# Side-chain choices in a minibinder against a STAS domain protein

The target is a STAS domain-containing protein from Streptomyces, and the sequence shown may be one domain of it.

Target sequence: MYLSNYHIADRLVIEVPEIIDIANTGQVAAGLEDLLRAPAANGVVIDLRAPIITVAGLQTLLSCQRTAREHGVTLSVAADRPMVRKAFRLTGVHRTIPVHSSLADALAAA

The site spans three stretches of the target: a partly acidic loop from Glu18 to Asn24, a largely nonpolar segment from Pro51 to Val55, and a mostly helical region where basic Arg81 and Lys86 flank Pro82 and Met83. The binder is an 89-residue miniprotein that meets this surface with strands and loops.

Starting binder sequence: MIEELKEIKRGDKTYIIMLAYDPDVPEEGIYLTIYDGNKKRLLFIHIRNGKISEKGNVSSKEKEEIIEVIEEELGDIVKKYIDEVKKNS

In silico complex, binder last:
Amino acid sequence: MYLSNYHIADRLVIEVPEIIDIANTGQVAAGLEDLLRAPAANGVVIDLRAPIITVAGLQTLLSCQRTAREHGVTLSVAADRPMVRKAFRLTGVHRTIPVHSSLADALAAA
Amino acid sequence: MIEELKEIKRGDKTYIIMLAYDPDVPEEGIYLTIYDGNKKRLLFIHIRNGKISEKGNVSSKEKEEIIEVIEEELGDIVKKYIDEVKKNS
Repeated sequence: MYLSNYHIADRLVIEVPEIIDIANTGQVAAGLEDLLRAPAANGVVIDLRAPIITVAGLQTLLSCQRTAREHGVTLSVAADRPMVRKAFRLTGVHRTIPVHSSLADALAAA
Repeated sequence: MIEELKEIKRGDKTYIIMLAYDPDVPEEGIYLTIYDGNKKRLLFIHIRNGKISEKGNVSSKEKEEIIEVIEEELGDIVKKYIDEVKKNS
């Protein structure tokens, strides 16, 4: 699956506008992992714009964090919807993958 | 956030319905995502402040059938979650 992406300074931003769910988790995972293997950047920010995230979506992001770590690339998430950020907190995923309320905040962090 | 999945058979069709909400974020309301038996996304429904909006590329006839399935199979469940959100807000 093609995922829209662009560089800001030394970061790659990957846009994920749709919910990650049972319908698309495989294609989204493949698209994210392809970019994470060669991001041409020191860090990657996944910009989640959907109002919710599913268990499948959280599992996809955890797999991507493993891939990023294997390639020496930092990974963080921007999620502007409060239910998404709450899902990270309730599952503890925020301890593994930093999540921010905006892209600007994610980019401002190291 | 609370996520529940339910499989519902209607004739020779299978619908998978995902219900998502968070009582600590009542302003977001309730989300329903409907899939066919092959896990293709059919319809995305948002219920907020007593209003319902839908997004999906399905015929008007199939949308009406999906809404009927939701009302018949999930009506009490959706009402229960709305009431729970009210108590916690």

All structures and outcomes here are computed rather than measured, so each verdict on binding is a prediction from a modeled interface. Every trial makes one substitution in the binder and compares the result with the baseline, the best design up to that point.

## Trial 1: Tyr35Asn

Q: Binder Tyr35, on strand 3, hydrogen-bonds to target Asp21 and lies against Asp21, Ile22 and Ala23. What does Tyr35Asn do?

A: It is predicted to be very harmful and is dropped. Asn35 reaches only target Ala23. Binder Thr33 picks up a hydrogen bond to Asp21, but this apparently cannot replace the ring's broad contact with the loop.

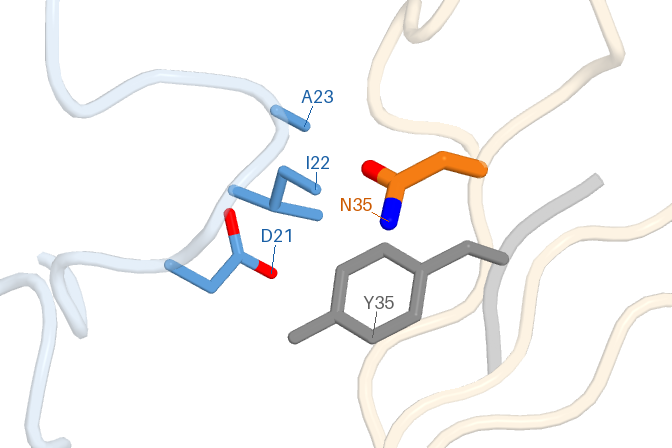
Tyr35Asn, with the old side chain in gray, the new one in orange, and target Asp21, Ile22 and Ala23 in blue. In every panel, a dashed line is a polar contact in that particular model; the text follows the consensus of the predictions, so the two can differ.

## Trial 2: Arg41Ile

Q: From a binder loop, Arg41 forms salt bridges with target Glu18 and Asp21, hydrogen-bonds to the Ile19 backbone and touches Ala23. How does Arg41Ile fare?

A: The substitution is predicted to be very harmful, so arginine stays. The variant cannot be placed reliably on the target, leaving its contacts unknown. Isoleucine's side chain offers neither charge nor hydrogen-bond donors, a likely handicap beside an acidic loop.

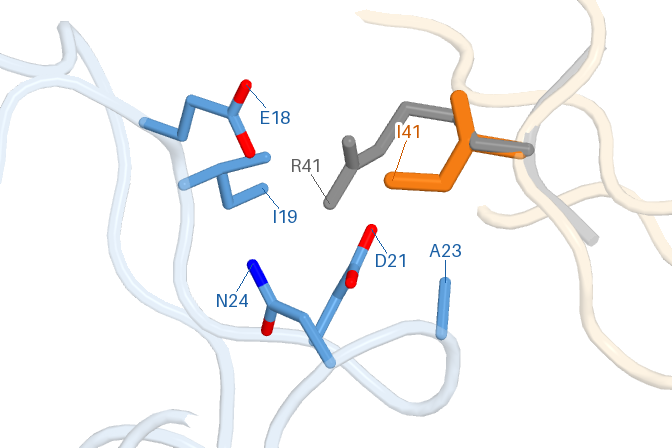
Arg41Ile, overlaid on the baseline pose, with target Glu18, Ile19, Asp21 and Ala23.

## Trial 3: Glu28Asp

Q: Binder loop residue Glu28 pairs with target Arg81 and touches Pro82 and Met83. What follows from Glu28Asp?

A: The change is predicted to be harmless but brings no gain, and the baseline stands. The shorter Asp28 loses the salt bridge and only grazes target Met83, suggesting that this ion pair contributes little.

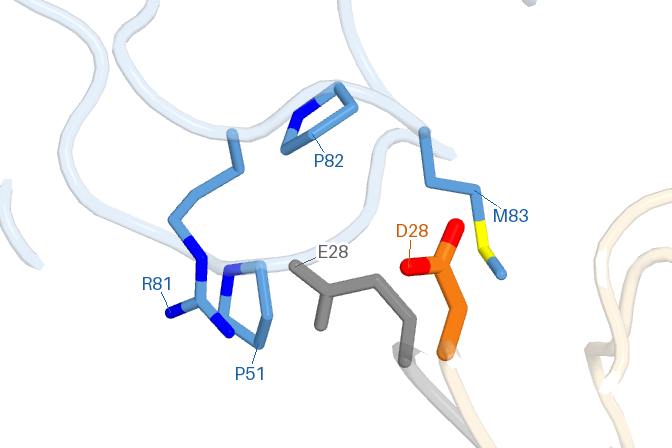
Glu28Asp beside target Arg81, Pro82 and Met83.

## Trial 4: Tyr31Leu

Q: On binder strand 3, Tyr31 rests against target Pro51, Ile52 and Met83 and hydrogen-bonds to Arg81. What is the effect of Tyr31Leu?

A: It is predicted to be harmless, about level with the baseline, and is not adopted. Leu31 keeps the nonpolar contacts without the hydrogen bond, so covering this patch probably matters more than bonding to target Arg81.

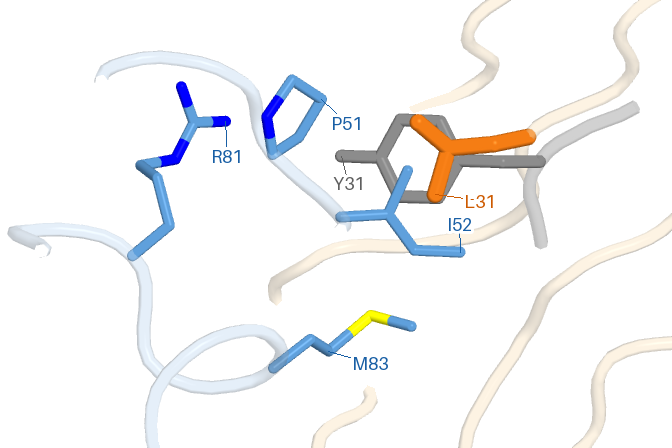
Tyr31Leu with target Pro51, Ile52, Arg81 and Met83.

## Trial 5: Tyr35His

Q: Tyr35His changes the binder ring that hydrogen-bonds to target Asp21 and covers Ile22 and Ala23. How does the design respond?

A: Histidine is predicted to be very harmful and is rejected. His35 keeps the same partners, hydrogen bond included, although binder Arg41 loses its touch on target Ala23. The contacts do not explain so large a loss.

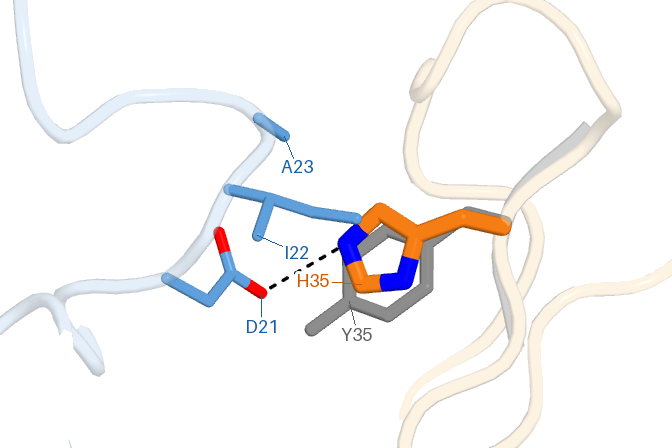
Tyr35His beside target Asp21, Ile22 and Ala23.

## Trial 6: Lys39Phe

Q: Lys39, in a binder loop, leans on target Ile22. What happens with Lys39Phe?

A: This is predicted to be harmful, and lysine remains. Phe39 still meets Ile22. Elsewhere, binder Phe44 gains target Ile52, while binder Met18 and Arg41 lose target Thr54 and Ala23, respectively. The bulky ring may shift the fit without adding a partner of its own.

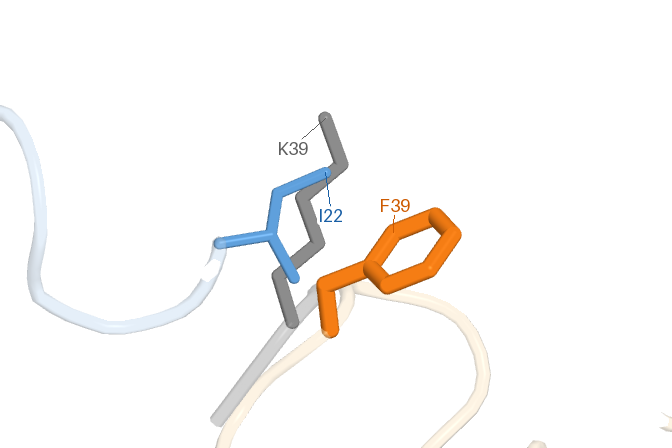
Lys39Phe next to target Ile22.

## Trial 7: Thr33Ile

Q: Binder Thr33, on strand 3, makes only glancing contact with target Ile19 and Asp21. What does Thr33Ile bring?

A: It is predicted to be helpful and enters the baseline. Ile33 settles against target Ile19, and binder Ile16 gains contact with target Ile22. Isoleucine keeps the branching near the backbone that suits a strand, and its larger nonpolar surface probably fills space that threonine leaves open.

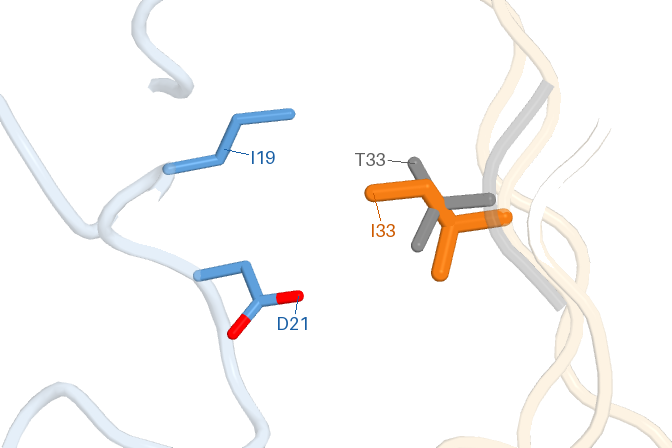
Thr33Ile with target Ile19 and Asp21.

## Trial 8: Tyr31Glu

Q: In the new baseline, binder Tyr31 contacts target Pro51 and Ile52. How does Tyr31Glu compare?

A: Glutamate is predicted to be very harmful, so tyrosine is kept. Glu31 retains only Ile52, and binder Phe44 loses contact with target Ile19. Since leucine is tolerated here, the likely problem is the cost of drawing a charge out of water and onto a nonpolar patch.

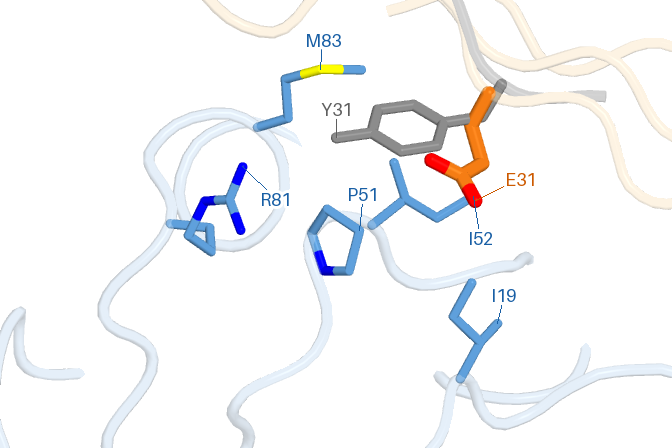
Tyr31Glu with target Ile19, Pro51, Ile52, Arg81 and Met83.

## Trial 9: Arg41Pro

Q: Binder Arg41 bridges target Glu18 and Asp21 and also meets Ala23 and the Ile19 backbone. What comes of Arg41Pro?

A: It is predicted to be harmful and is set aside. Pro41 keeps only the contact with Ala23, which presumably cannot make up for the missing salt bridges and hydrogen bond.

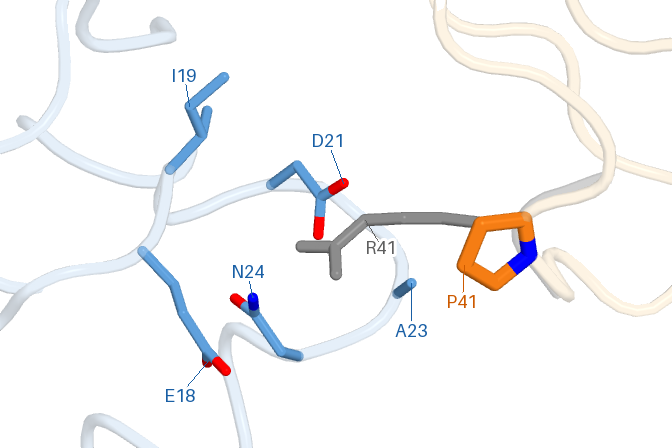
Arg41Pro near target Glu18, Ile19, Asp21 and Ala23.

## Trial 10: Arg41Gly

Q: Arg41Gly removes the binder side chain that reaches target Glu18, Ile19, Asp21 and Ala23. What is the result?

A: The removal is predicted to be very harmful, and the baseline is unchanged. Gly41 has no lasting contact with the target. Losing the polar network is the likely cause, and added loop flexibility may contribute.

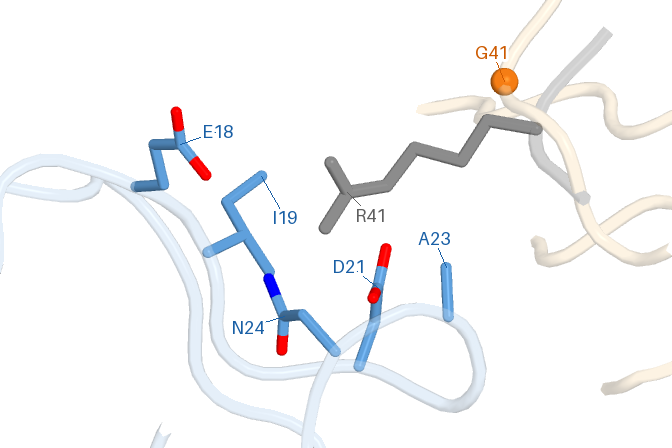
Arg41Gly near target Glu18, Ile19, Asp21 and Ala23.

## Trial 11: Ile33Lys

Q: Binder Ile33 sits against target Ile19. How does Ile33Lys fare?

A: Lysine is predicted to be harmful, so isoleucine stays. Lys33 trades the Ile19 contact for a salt bridge with target Asp21, while binder Arg41 loses its hydrogen bond to the Ile19 backbone. The new ion pair seems worth less than what it displaces, perhaps because Arg41 already engages Asp21.

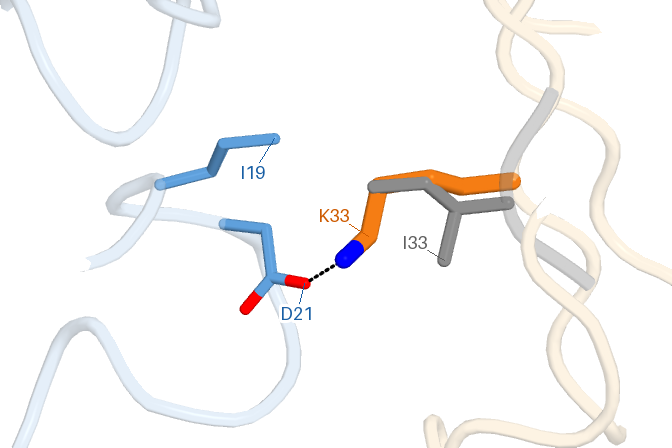
Ile33Lys with target Ile19 and Asp21.

## Trial 12: Arg41Leu

Q: Binder Arg41 has polar links to target Glu18, Ile19 and Asp21 and touches Ala23. What does Arg41Leu do?

A: It is predicted to be very harmful and is discarded. As with isoleucine at this position, no dependable bound arrangement emerges. Nonpolar bulk appears to be a poor match for the target's acidic side chains.

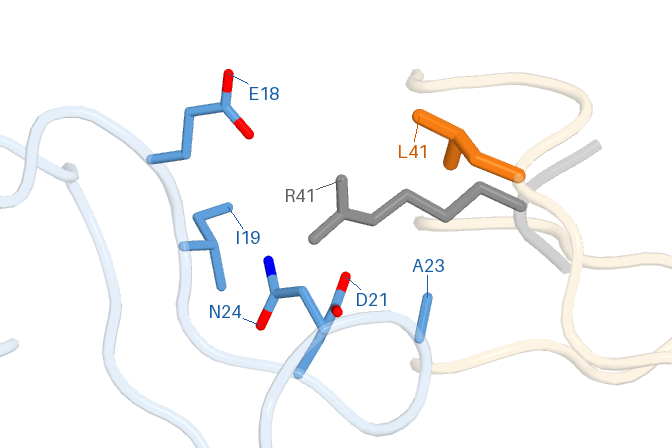
Arg41Leu, superimposed on the baseline pose, with target Glu18, Ile19, Asp21 and Ala23.

## Trial 13: Ile33Leu

Q: Ile33Leu puts an isomer at the binder position touching target Ile19. What is its effect?

A: The swap is predicted to be harmless, with no advantage, and Ile33 is retained. Leu33 also meets Ile19, suggesting that either aliphatic shape serves. Binder Arg41 loses its salt bridge to target Glu18 and its contact with Ala23, so those links may be dispensable.

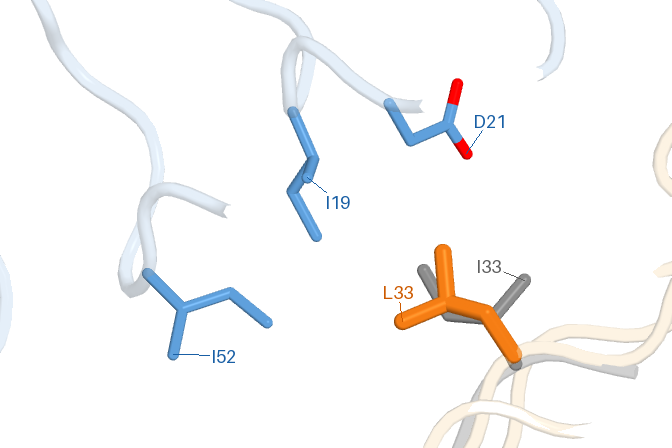
Ile33Leu with target Ile19, Asp21 and Ile52.

## Trial 14: Val25Leu

Q: Binder loop residue Val25 touches target Pro82 and Met83. What follows from Val25Leu?

A: Leucine is predicted to be helpful and joins Ile33 in the baseline. Leu25 has the same partners, and some contacts elsewhere disappear, including that of binder Arg41 with target Ala23. The longer side chain may fit the helix more snugly, though the contacts alone do not explain the gain.

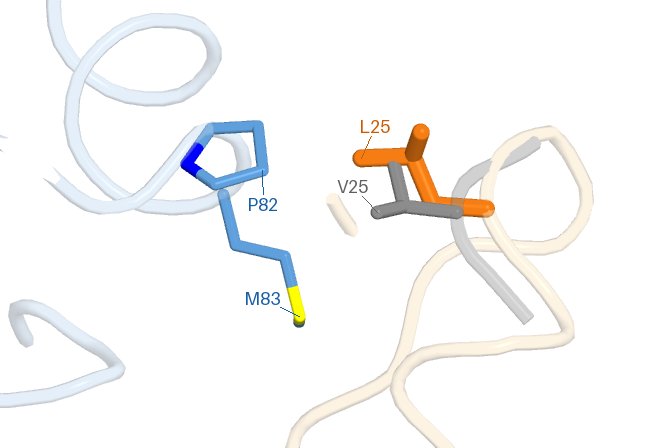
Val25Leu beside target Pro82 and Met83.

## Trial 15: Arg41Asn

Q: Binder Arg41 still pairs with target Glu18 and Asp21 and bonds to the Ile19 backbone. How does Arg41Asn compare?

A: It is predicted to be harmful and is not kept. Asn41 merely brushes target Asp21 and Ala23. Polarity alone seems insufficient without arginine's reach and positive charge.

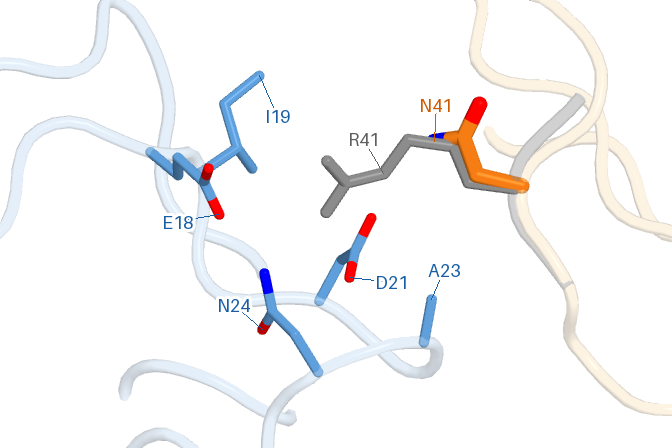
Arg41Asn near target Glu18, Ile19, Asp21 and Ala23.

## Trial 16: Met1Glu

Q: At the binder's N-terminus, Met1 contacts target Ile52 and Met83. What happens with Met1Glu?

A: The substitution is predicted to be harmless but no improvement, so Met1 remains. Glu1 makes no persistent contact with the target. Methionine's contribution is probably small, as is common at a mobile chain end.

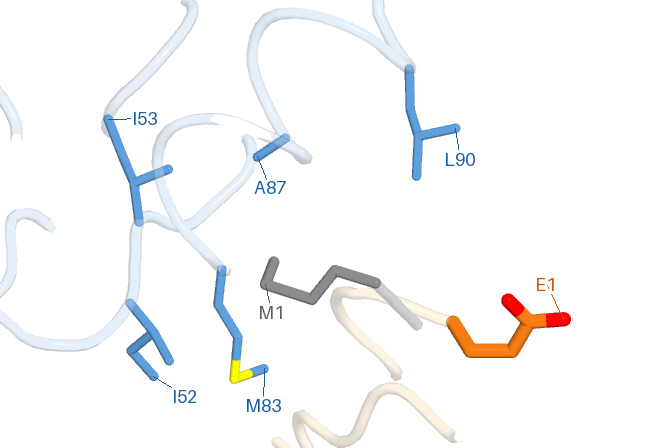
Met1Glu with target Ile52, Ile53, Met83, Ala87 and Leu90.

## Trial 17: Glu3Ala

Q: Glu3, on binder strand 1, lies against target Thr54 and Val55 and hydrogen-bonds to the Val55 backbone. What does Glu3Ala change?

A: Alanine is predicted to be harmless, an even trade that is not carried forward. Ala3 has no stable target partner, but other contacts appear, including binder Met18 with target Ile52. Either these compensate or the glutamate adds little.

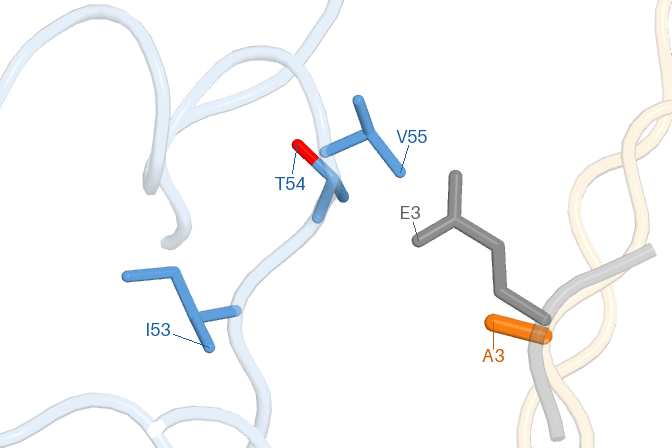
Glu3Ala beside target Ile53, Thr54 and Val55.

## Trial 18: Asp22Val

Q: Binder loop residue Asp22 forms a salt bridge with target Lys86. How does Asp22Val fare?

A: It is predicted to be harmless, with no clear benefit, and the baseline holds. Val22 lies against target Met83 and Lys86, while binder Asp24 and Leu25 gain close contact with Lys86. This may offset the loss of the salt bridge and of some contacts with target Ile52.

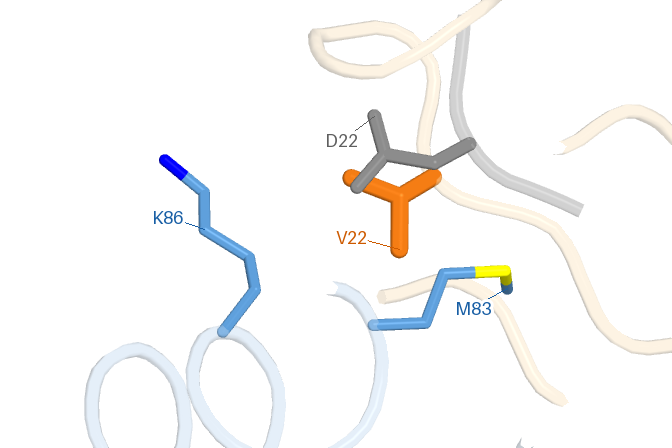
Asp22Val with target Met83 and Lys86.

## Trial 19: Tyr35Thr

Q: Binder Tyr35 continues to span target Asp21, Ile22 and Ala23, hydrogen-bonding to Asp21. What comes of Tyr35Thr?

A: Threonine is predicted to be harmful, and tyrosine stays. Thr35 touches only target Ile22, which binder Lys39 no longer contacts. Threonine has a hydroxyl too, but is probably too short to bond to Asp21 or cover the loop.

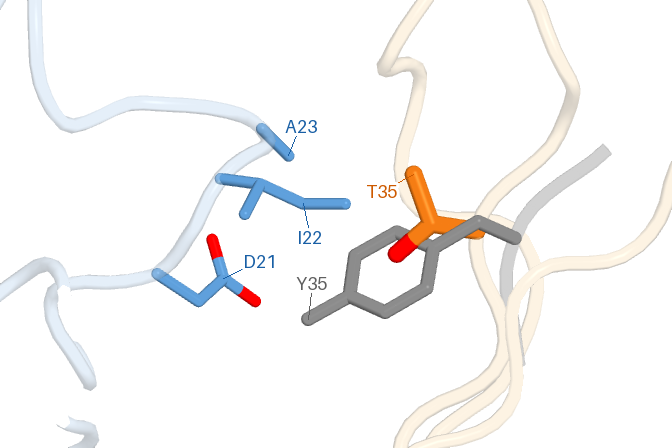
Tyr35Thr beside target Asp21, Ile22 and Ala23.

## The resulting design

The best design carries Thr33Ile and Val25Leu. It is predicted to be far better than the starting binder, and its interface is modeled with confidence.

Final binder sequence: MIEELKEIKRGDKTYIIMLAYDPDLPEEGIYLIIYDGNKKRLLFIHIRNGKISEKGNVSSKEKEEIIEVIEEELGDIVKKYIDEVKKNS

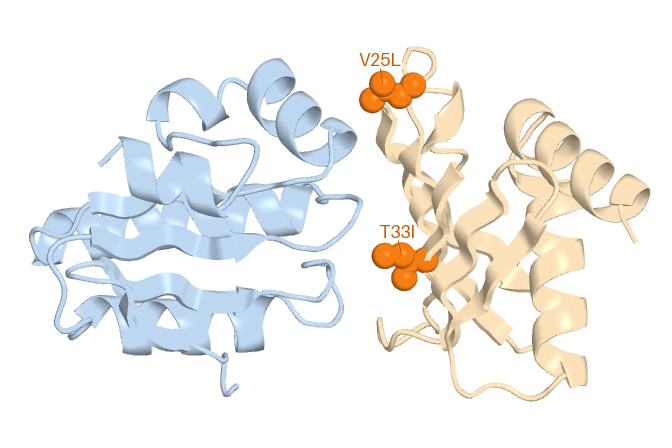
The final complex, with the target in pale blue, the binder in pale orange, and binder Leu25 and Ile33 as orange spheres.

## What this target wants from a binder

At the target's acidic loop, the predictions favor Arg41 and Tyr35 on the binder. Arginine supplies a long, positively charged side chain for target Glu18, Asp21 and the Ile19 backbone, while tyrosine combines a broad ring with a hydrogen bond to Asp21. Every replacement tried at either position is predicted to be harmful, often severely.

At the nonpolar patches, they favor substantial hydrophobic side chains: isoleucine or leucine at binder position 33 against target Ile19, leucine over valine at 25 against target Pro82 and Met83, and tyrosine or leucine at 31 against target Pro51 and Ile52. Binder positions 1, 3, 22 and 28 look more forgiving, though each is tested with only one substitution.

The predictions argue against glutamate at binder position 31, lysine at 33 and phenylalanine at 39. They also suggest judging each salt bridge in its setting: those at binder positions 22 and 28 can be lost at little modeled cost, while a new one at 33 does not repay the contacts it replaces.